The surface covered by this binder had two parts: a largely hydrophobic patch formed by helices, and a neighbouring loop whose exposed backbone could pair with a strand. It belonged to an SCP domain-containing protein from the hookworm Ancylostoma ceylanicum, and the binder was a 65-residue miniprotein. All structures and binding outcomes here were computed, and none was tested by experiment.

Target sequence: MAALTFTWMVFCVLPHLLSVAAPVRPRHGGENIPDCSLLGEKALGHGTRRHIVKRFARSNLAMRYDCNLEGFAFLELANHSYFKENLDIVTTTFERADADDFDIFGFIHNATSAWSASLNKMKSRTSYGCNYAKSIEGRYRLMCLYIRCWNGC

Starting binder sequence: MNIDELEIEKEEVPDGEIYILRYRGVRIRVHKRGDKFEYKFLNSKPPLNIAWQAIMLFLEVLESQ

Predicted structure:
Amino acid sequence: MAALTFTWMVFCVLPHLLSVAAPVRPRHGGENIPDCSLLGEKALGHGTRRHIVKRFARSNLAMRYDCNLEGFAFLELANHSYFKENLDIVTTTFERADADDFDIFGFIHNATSAWSASLNKMKSRTSYGCNYAKSIEGRYRLMCLYIRCWNGC
Amino acid sequence: MNIDELEIEKEEVPDGEIYILRYRGVRIRVHKRGDKFEYKFLNSKPPLNIAWQAIMLFLEVLESQ
Repeated sequence: MAALTFTWMVFCVLPHLLSVAAPVRPRHGGENIPDCSLLGEKALGHGTRRHIVKRFARSNLAMRYDCNLEGFAFLELANHSYFKENLDIVTTTFERADADDFDIFGFIHNATSAWSASLNKMKSRTSYGCNYAKSIEGRYRLMCLYIRCWNGC
Repeated sequence: MNIDELEIEKEEVPDGEIYILRYRGVRIRVHKRGDKFEYKFLNSKPPLNIAWQAIMLFLEVLESQ
């Protein structure tokens, strides 16, 4: 039975997954902030994702947040690239220098403000997702990906 | 997701490796050069959740080597 080889990964992660799988957070209807726990360590913190979603909602954009795009943003920031023209994916990026008092919420605020004109041109997009990383050169980079729905949206 | 469903073909090339991934109907060509990965989705409009799963399983296989 091949199931035994998978057991090690579940055993190492299972205590954290049981903790995350329980809906222990207070429920707040109407925010529509997805749980991206399937990304594991590559996921944004929930508060960070909530801030992004609220910023995009203030920009009056009707796009839905997609955890898979959060994952692809992580990969792009981790030196993995895709042929984006092949997938009809648009990206926005925002960088700033390292700072001792880095504030992720202020960083997101500045990025979404800087993107406002570009975001106004994305009315045909249906979904987006974001991630951020500190580069090896020490700069912070926020990246968002945007798609049109295709095949069964 | 199920690692047993991931099919990987590998070819050595002068500047790294080429992998072809097949997973639940998604086909991905990966060109690996050291730590740099370039993905080309061979489906014209792949389901992104399946593509994500394929890539995560592939990276898990590489880490196990």

In the starting model, the binder's fourth strand ran along the target loop, with binder Phe37 and Tyr39 making backbone hydrogen bonds to it. Binder Phe41 and the helix residues Leu48, Trp52 and Ile55 gathered around target Phe72, while binder Lys45 and Pro46 reached target Trp150. Each mutant carried one new binder mutation and was compared with the running best, initially this starting design.

The first mutation, p.Lys36Glu, was annotated as probably neutral for predicted binding. Lysine and glutamate at this fourth-strand position both only grazed target Asn79, so the charge reversal apparently had little to act on. A hydrogen bond from the backbone of binder Lys45 to target Trp150 disappeared without evident cost. The mutation was not kept.

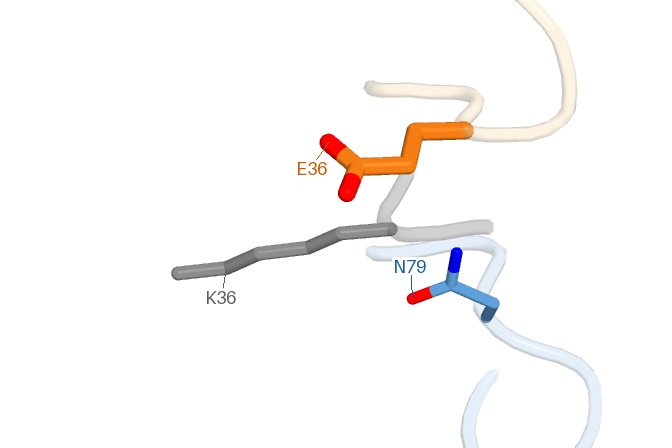
Close-up of p.Lys36Glu near target Asn79, with the old side chain in gray, the new one in orange and the target residue in blue. These views use one predicted model apiece and draw its polar contacts as dashes; the discussion ignores those that don't recur across predictions.

With p.Tyr39Arg, predicted binding held steady. The tyrosine had hydrogen-bonded to target His80, lain against His80 and Tyr82, and paired its backbone with Ser81 and Phe83. Arginine instead leaned on target Leu75 and Phe83, the binder shifted, and binder Phe37 lost its backbone pairing. One arrangement seemed to have been traded for a comparable one, and tyrosine stayed.

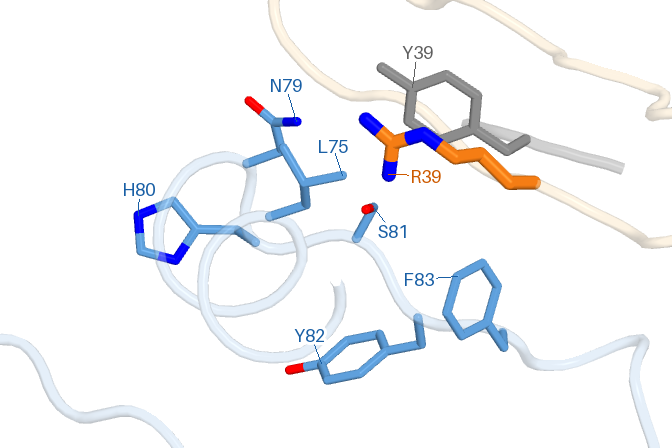
The p.Tyr39Arg site with target Leu75 and the loop from Asn79 to Phe83.

Against the running best, the predicted outcome for p.Phe41Tyr was a large loss. This strand phenylalanine had nestled among target Phe72, Tyr82 and Leu87, whereas tyrosine rested only on Phe83, and part of the strand's backbone pairing came apart. The added hydroxyl probably fitted poorly in a hydrophobic space, where a polar group needs both room and a bonding partner.

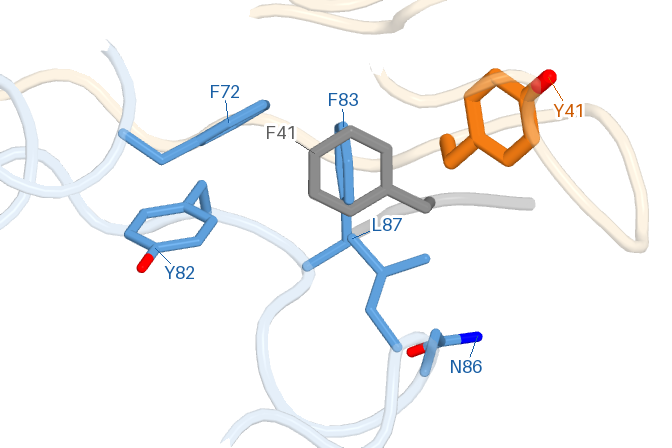
The p.Phe41Tyr site among target Phe72, Tyr82, Phe83, Asn86 and Leu87.

The prediction for p.Lys40Tyr read as a probably neutral change. Both side chains lay against target Phe83, so an aromatic ring gave this strand position no new partner. Binder Lys45 and Pro46 lost their backbone hydrogen bonds to target Trp150, and the starting design remained the running best.

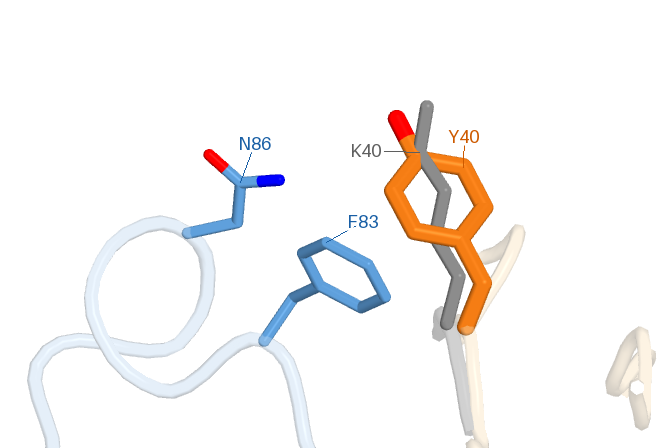
Close-up of p.Lys40Tyr with target Phe83 and Asn86.

With p.Asn49Thr, modelled binding stayed about level. Asparagine in the binder helix had only brushed target Asn68, and threonine formed a hydrogen bond to it, although the bond from binder Lys45 to target Trp150 was again lost. A new hydrogen bond often brings little because it replaces bonds to water, which may have applied here. Threonine was not adopted.

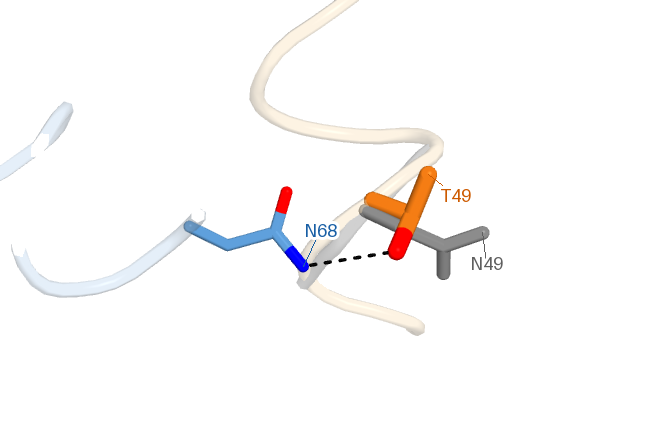
The p.Asn49Thr site beside target Asn68.

The computed outcome for p.Asp35Glu, relative to the running best, was a wash. The aspartate sat in a binder loop at the fringe of target Asn79, and the longer glutamate found no stable partner. With little contact either way, aspartate was retained.

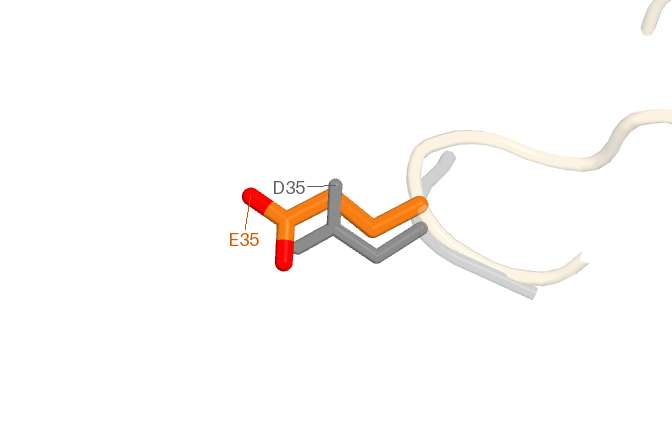
Close-up of p.Asp35Glu, with no target residue near enough to be drawn.

The model marked p.Leu48Met as probably a much worse binder. From the binder helix, leucine had touched target Leu69, Phe72, Ile147 and Trp150, and methionine kept only Phe72 and Trp150. Binder Trp52 also parted from target Lys42. Since leucine and methionine are both hydrophobic, shape was the likely difference, with the branched side chain filling this recess better than the flexible, unbranched one.

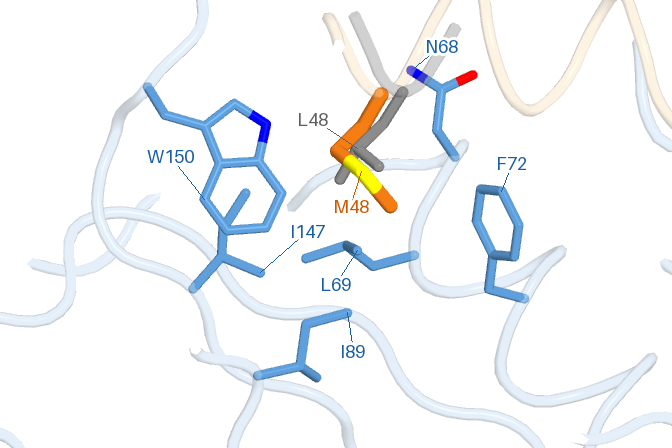
The p.Leu48Met site among target Asn68, Leu69, Phe72, Ile89, Ile147 and Trp150.

With p.Met56Gln, predicted binding improved, and this mutant became the running best. Methionine in the binder helix had rested against target Lys42 and Leu75, while glutamine made no lasting target contact. The contacts did not explain the gain, though a polar side chain may have suited a partly exposed position.

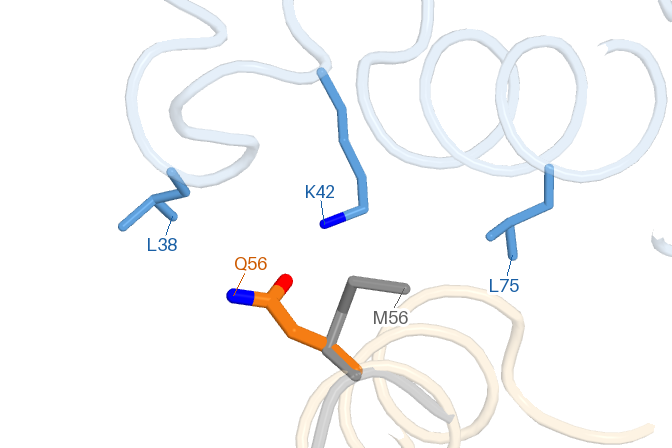
Close-up of p.Met56Gln with target Leu38, Lys42 and Leu75.

Compared with that new running best, p.Trp52Lys brought a large predicted loss. The tryptophan had spread from the binder helix across target Leu39, Lys42, Gly71, Phe72 and Leu75, and the lysine mutant could not be placed reliably on the target. The broad ring probably anchored the binder on the helical patch, where a glycine left room for it. A slender, charged side chain would be a poor substitute there.

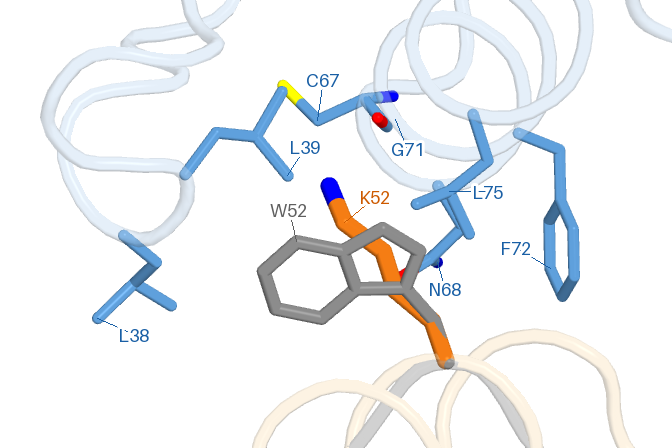
The p.Trp52Lys mutant laid onto the earlier design's pose, with target Leu38, Leu39, Cys67, Asn68, Gly71, Phe72 and Leu75.

The prediction labelled p.Phe37Leu as probably a better binder, and it joined Gln56 in the running best. Phenylalanine had lain against target His80 and paired its backbone with Asn79 and Ser81, whereas leucine paired with His80 and Tyr82. The register, meaning which residues faced each other, had slipped by one. Binder Tyr39 followed, now hydrogen-bonding to target Ser81 and pairing with Tyr82 and Lys84, and binder Lys36 met target Tyr82. The smaller side chain may have let the whole strand settle more favourably.

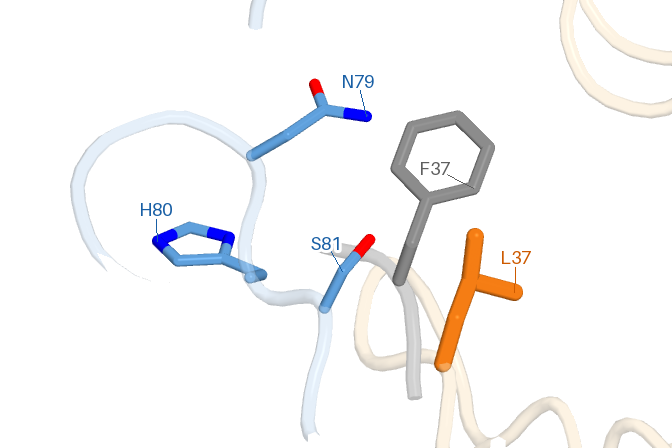
The p.Phe37Leu site alongside target Asn79, His80 and Ser81.

With p.Tyr39Phe, predicted binding weakened. The ring still touched target Phe83 and the backbone still paired with Tyr82, but the hydrogen bond to Ser81 and the pairing with Lys84 were gone. Binder Leu37 lost its backbone pairing too. Because only a hydroxyl had been removed, that group probably helped hold the strand in its new register, and tyrosine was kept.

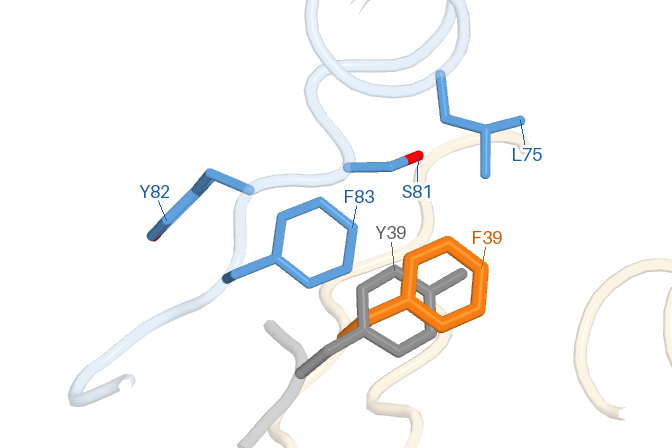
Close-up of p.Tyr39Phe with target Leu75, Ser81, Tyr82 and Phe83.

For p.Glu38Thr, the computed outcome against the running best was a large gain, and the mutation was carried forward. Glutamate had only skimmed target Tyr82, while threonine settled against Glu85, as did binder Lys40. The backbone of binder Tyr39 exchanged its pairing with target Lys84 for a hydrogen bond to Asn86. Threonine favours strands, and removing a negative charge may also have eased the approach to target Glu85. The gain came despite binder Lys36 moving near the like charge of target Lys84.

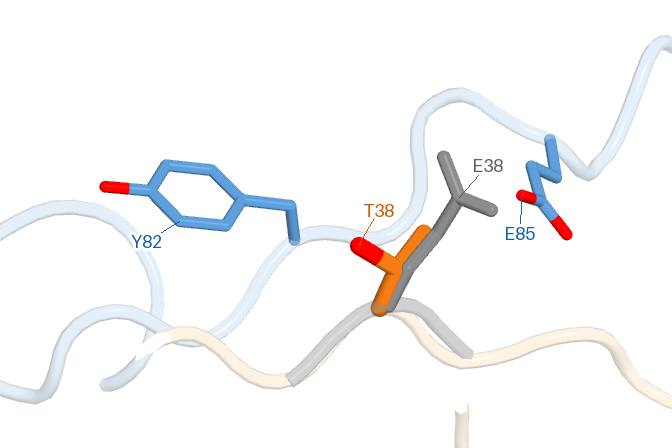
The p.Glu38Thr site with target Tyr82 and Glu85.

By prediction, p.Tyr39Glu was probably a far worse binder. Tyrosine had contacted target Ser81 and Phe83, with backbone bonds to Tyr82 and Asn86. Glutamate instead engaged target His80 and Tyr82 and paired with Ser81, as the binder shifted towards its original register. Losing the ring and its hydroxyl apparently undid the newer alignment.

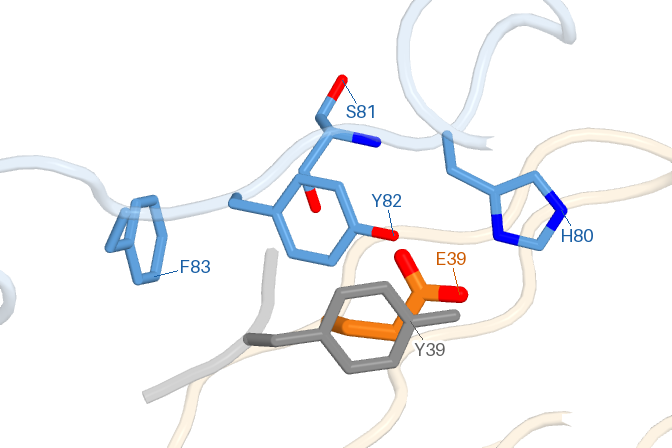
Close-up of p.Tyr39Glu with target His80, Ser81, Tyr82 and Phe83.

With p.Asp35Glu, now tried on the updated running best, expected binding again held steady. Aspartate by this stage rested on target His80, and glutamate only grazed Asn79 and His80. That loop contact seemed to contribute little, and the running best was unchanged.

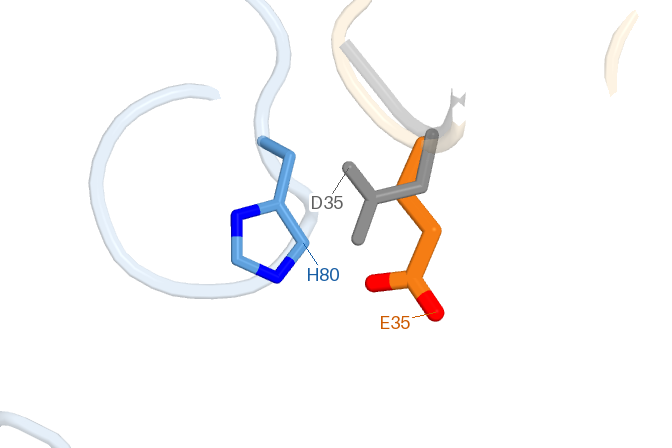
The p.Asp35Glu site next to target His80.

The predicted result for p.Arg29Tyr, set against the running best, was a large loss. Arginine on the binder's third strand had made only marginal contact with target Glu85, and tyrosine made no stable contact, so the local contacts hardly explained the size of the effect. The fourth strand rearranged, however: binder Leu37 paired with target Ser81, and binder Lys36 left target Tyr82. Arginine may have supported the alignment through longer-range attraction to target Glu85 or through the binder's own sheet.

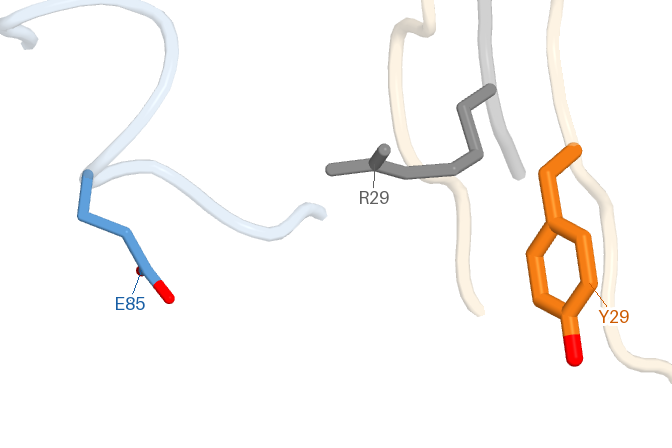
Close-up of p.Arg29Tyr with target Glu85.

The computed verdict on p.Tyr39Gln was that it probably bound much worse. Glutamine lay against target Tyr82 and hydrogen-bonded to its backbone, giving up tyrosine's contacts with Ser81, Phe83 and Asn86. Binder Leu37 also lost its pairing with target Tyr82. In this register the position seemed to need ring and hydroxyl together, whereas arginine had been tolerated before the strand moved.

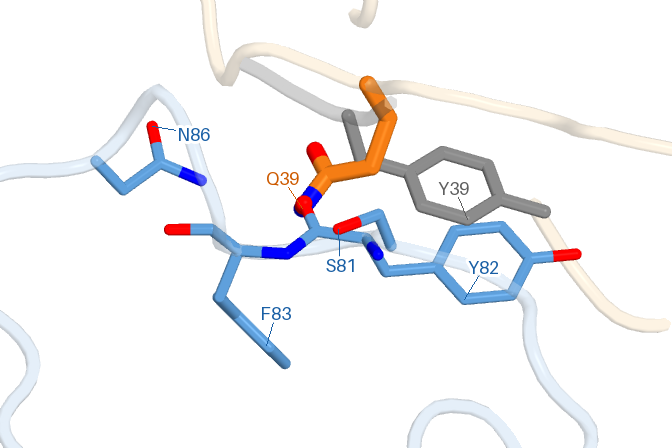
The p.Tyr39Gln site with target Ser81, Tyr82, Phe83 and Asn86.

The best design overall combined p.Phe37Leu, p.Glu38Thr and p.Met56Gln. It was predicted to bind far better than the starting design, and its interface was modelled with confidence.

Final binder sequence: MNIDELEIEKEEVPDGEIYILRYRGVRIRVHKRGDKLTYKFLNSKPPLNIAWQAIQLFLEVLESQ

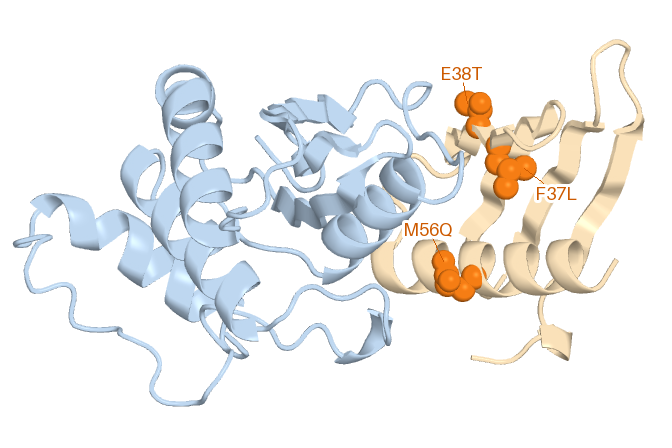
The whole final complex, with the target in pale blue, the binder in pale orange and the side chains that differ from the start as orange spheres.

Taken together, the predictions favoured well-fitted hydrophobic side chains on and beside the target's helical patch. Binder Trp52 supplied a broad ring over target Gly71, Phe72 and Leu75, binder Leu48 a branched side chain against target Leu69, Ile147 and Trp150, and binder Phe41 a ring without a hydroxyl beside target Phe72. Lysine, methionine and tyrosine, respectively, were the replacements to avoid. At binder position 56, polar glutamine was preferred to methionine.

Along the target loop from His80 to Asn86, the predictions favoured a backbone-paired binder strand with leucine at 37, uncharged threonine at 38 facing target Glu85, and tyrosine at 39 engaging target Ser81 and Phe83. Once that arrangement had formed, they disfavoured every tested replacement of binder Tyr39, as well as tyrosine in place of binder Arg29. The substitutions tried at binder positions 35, 36, 40 and 49 made little predicted difference.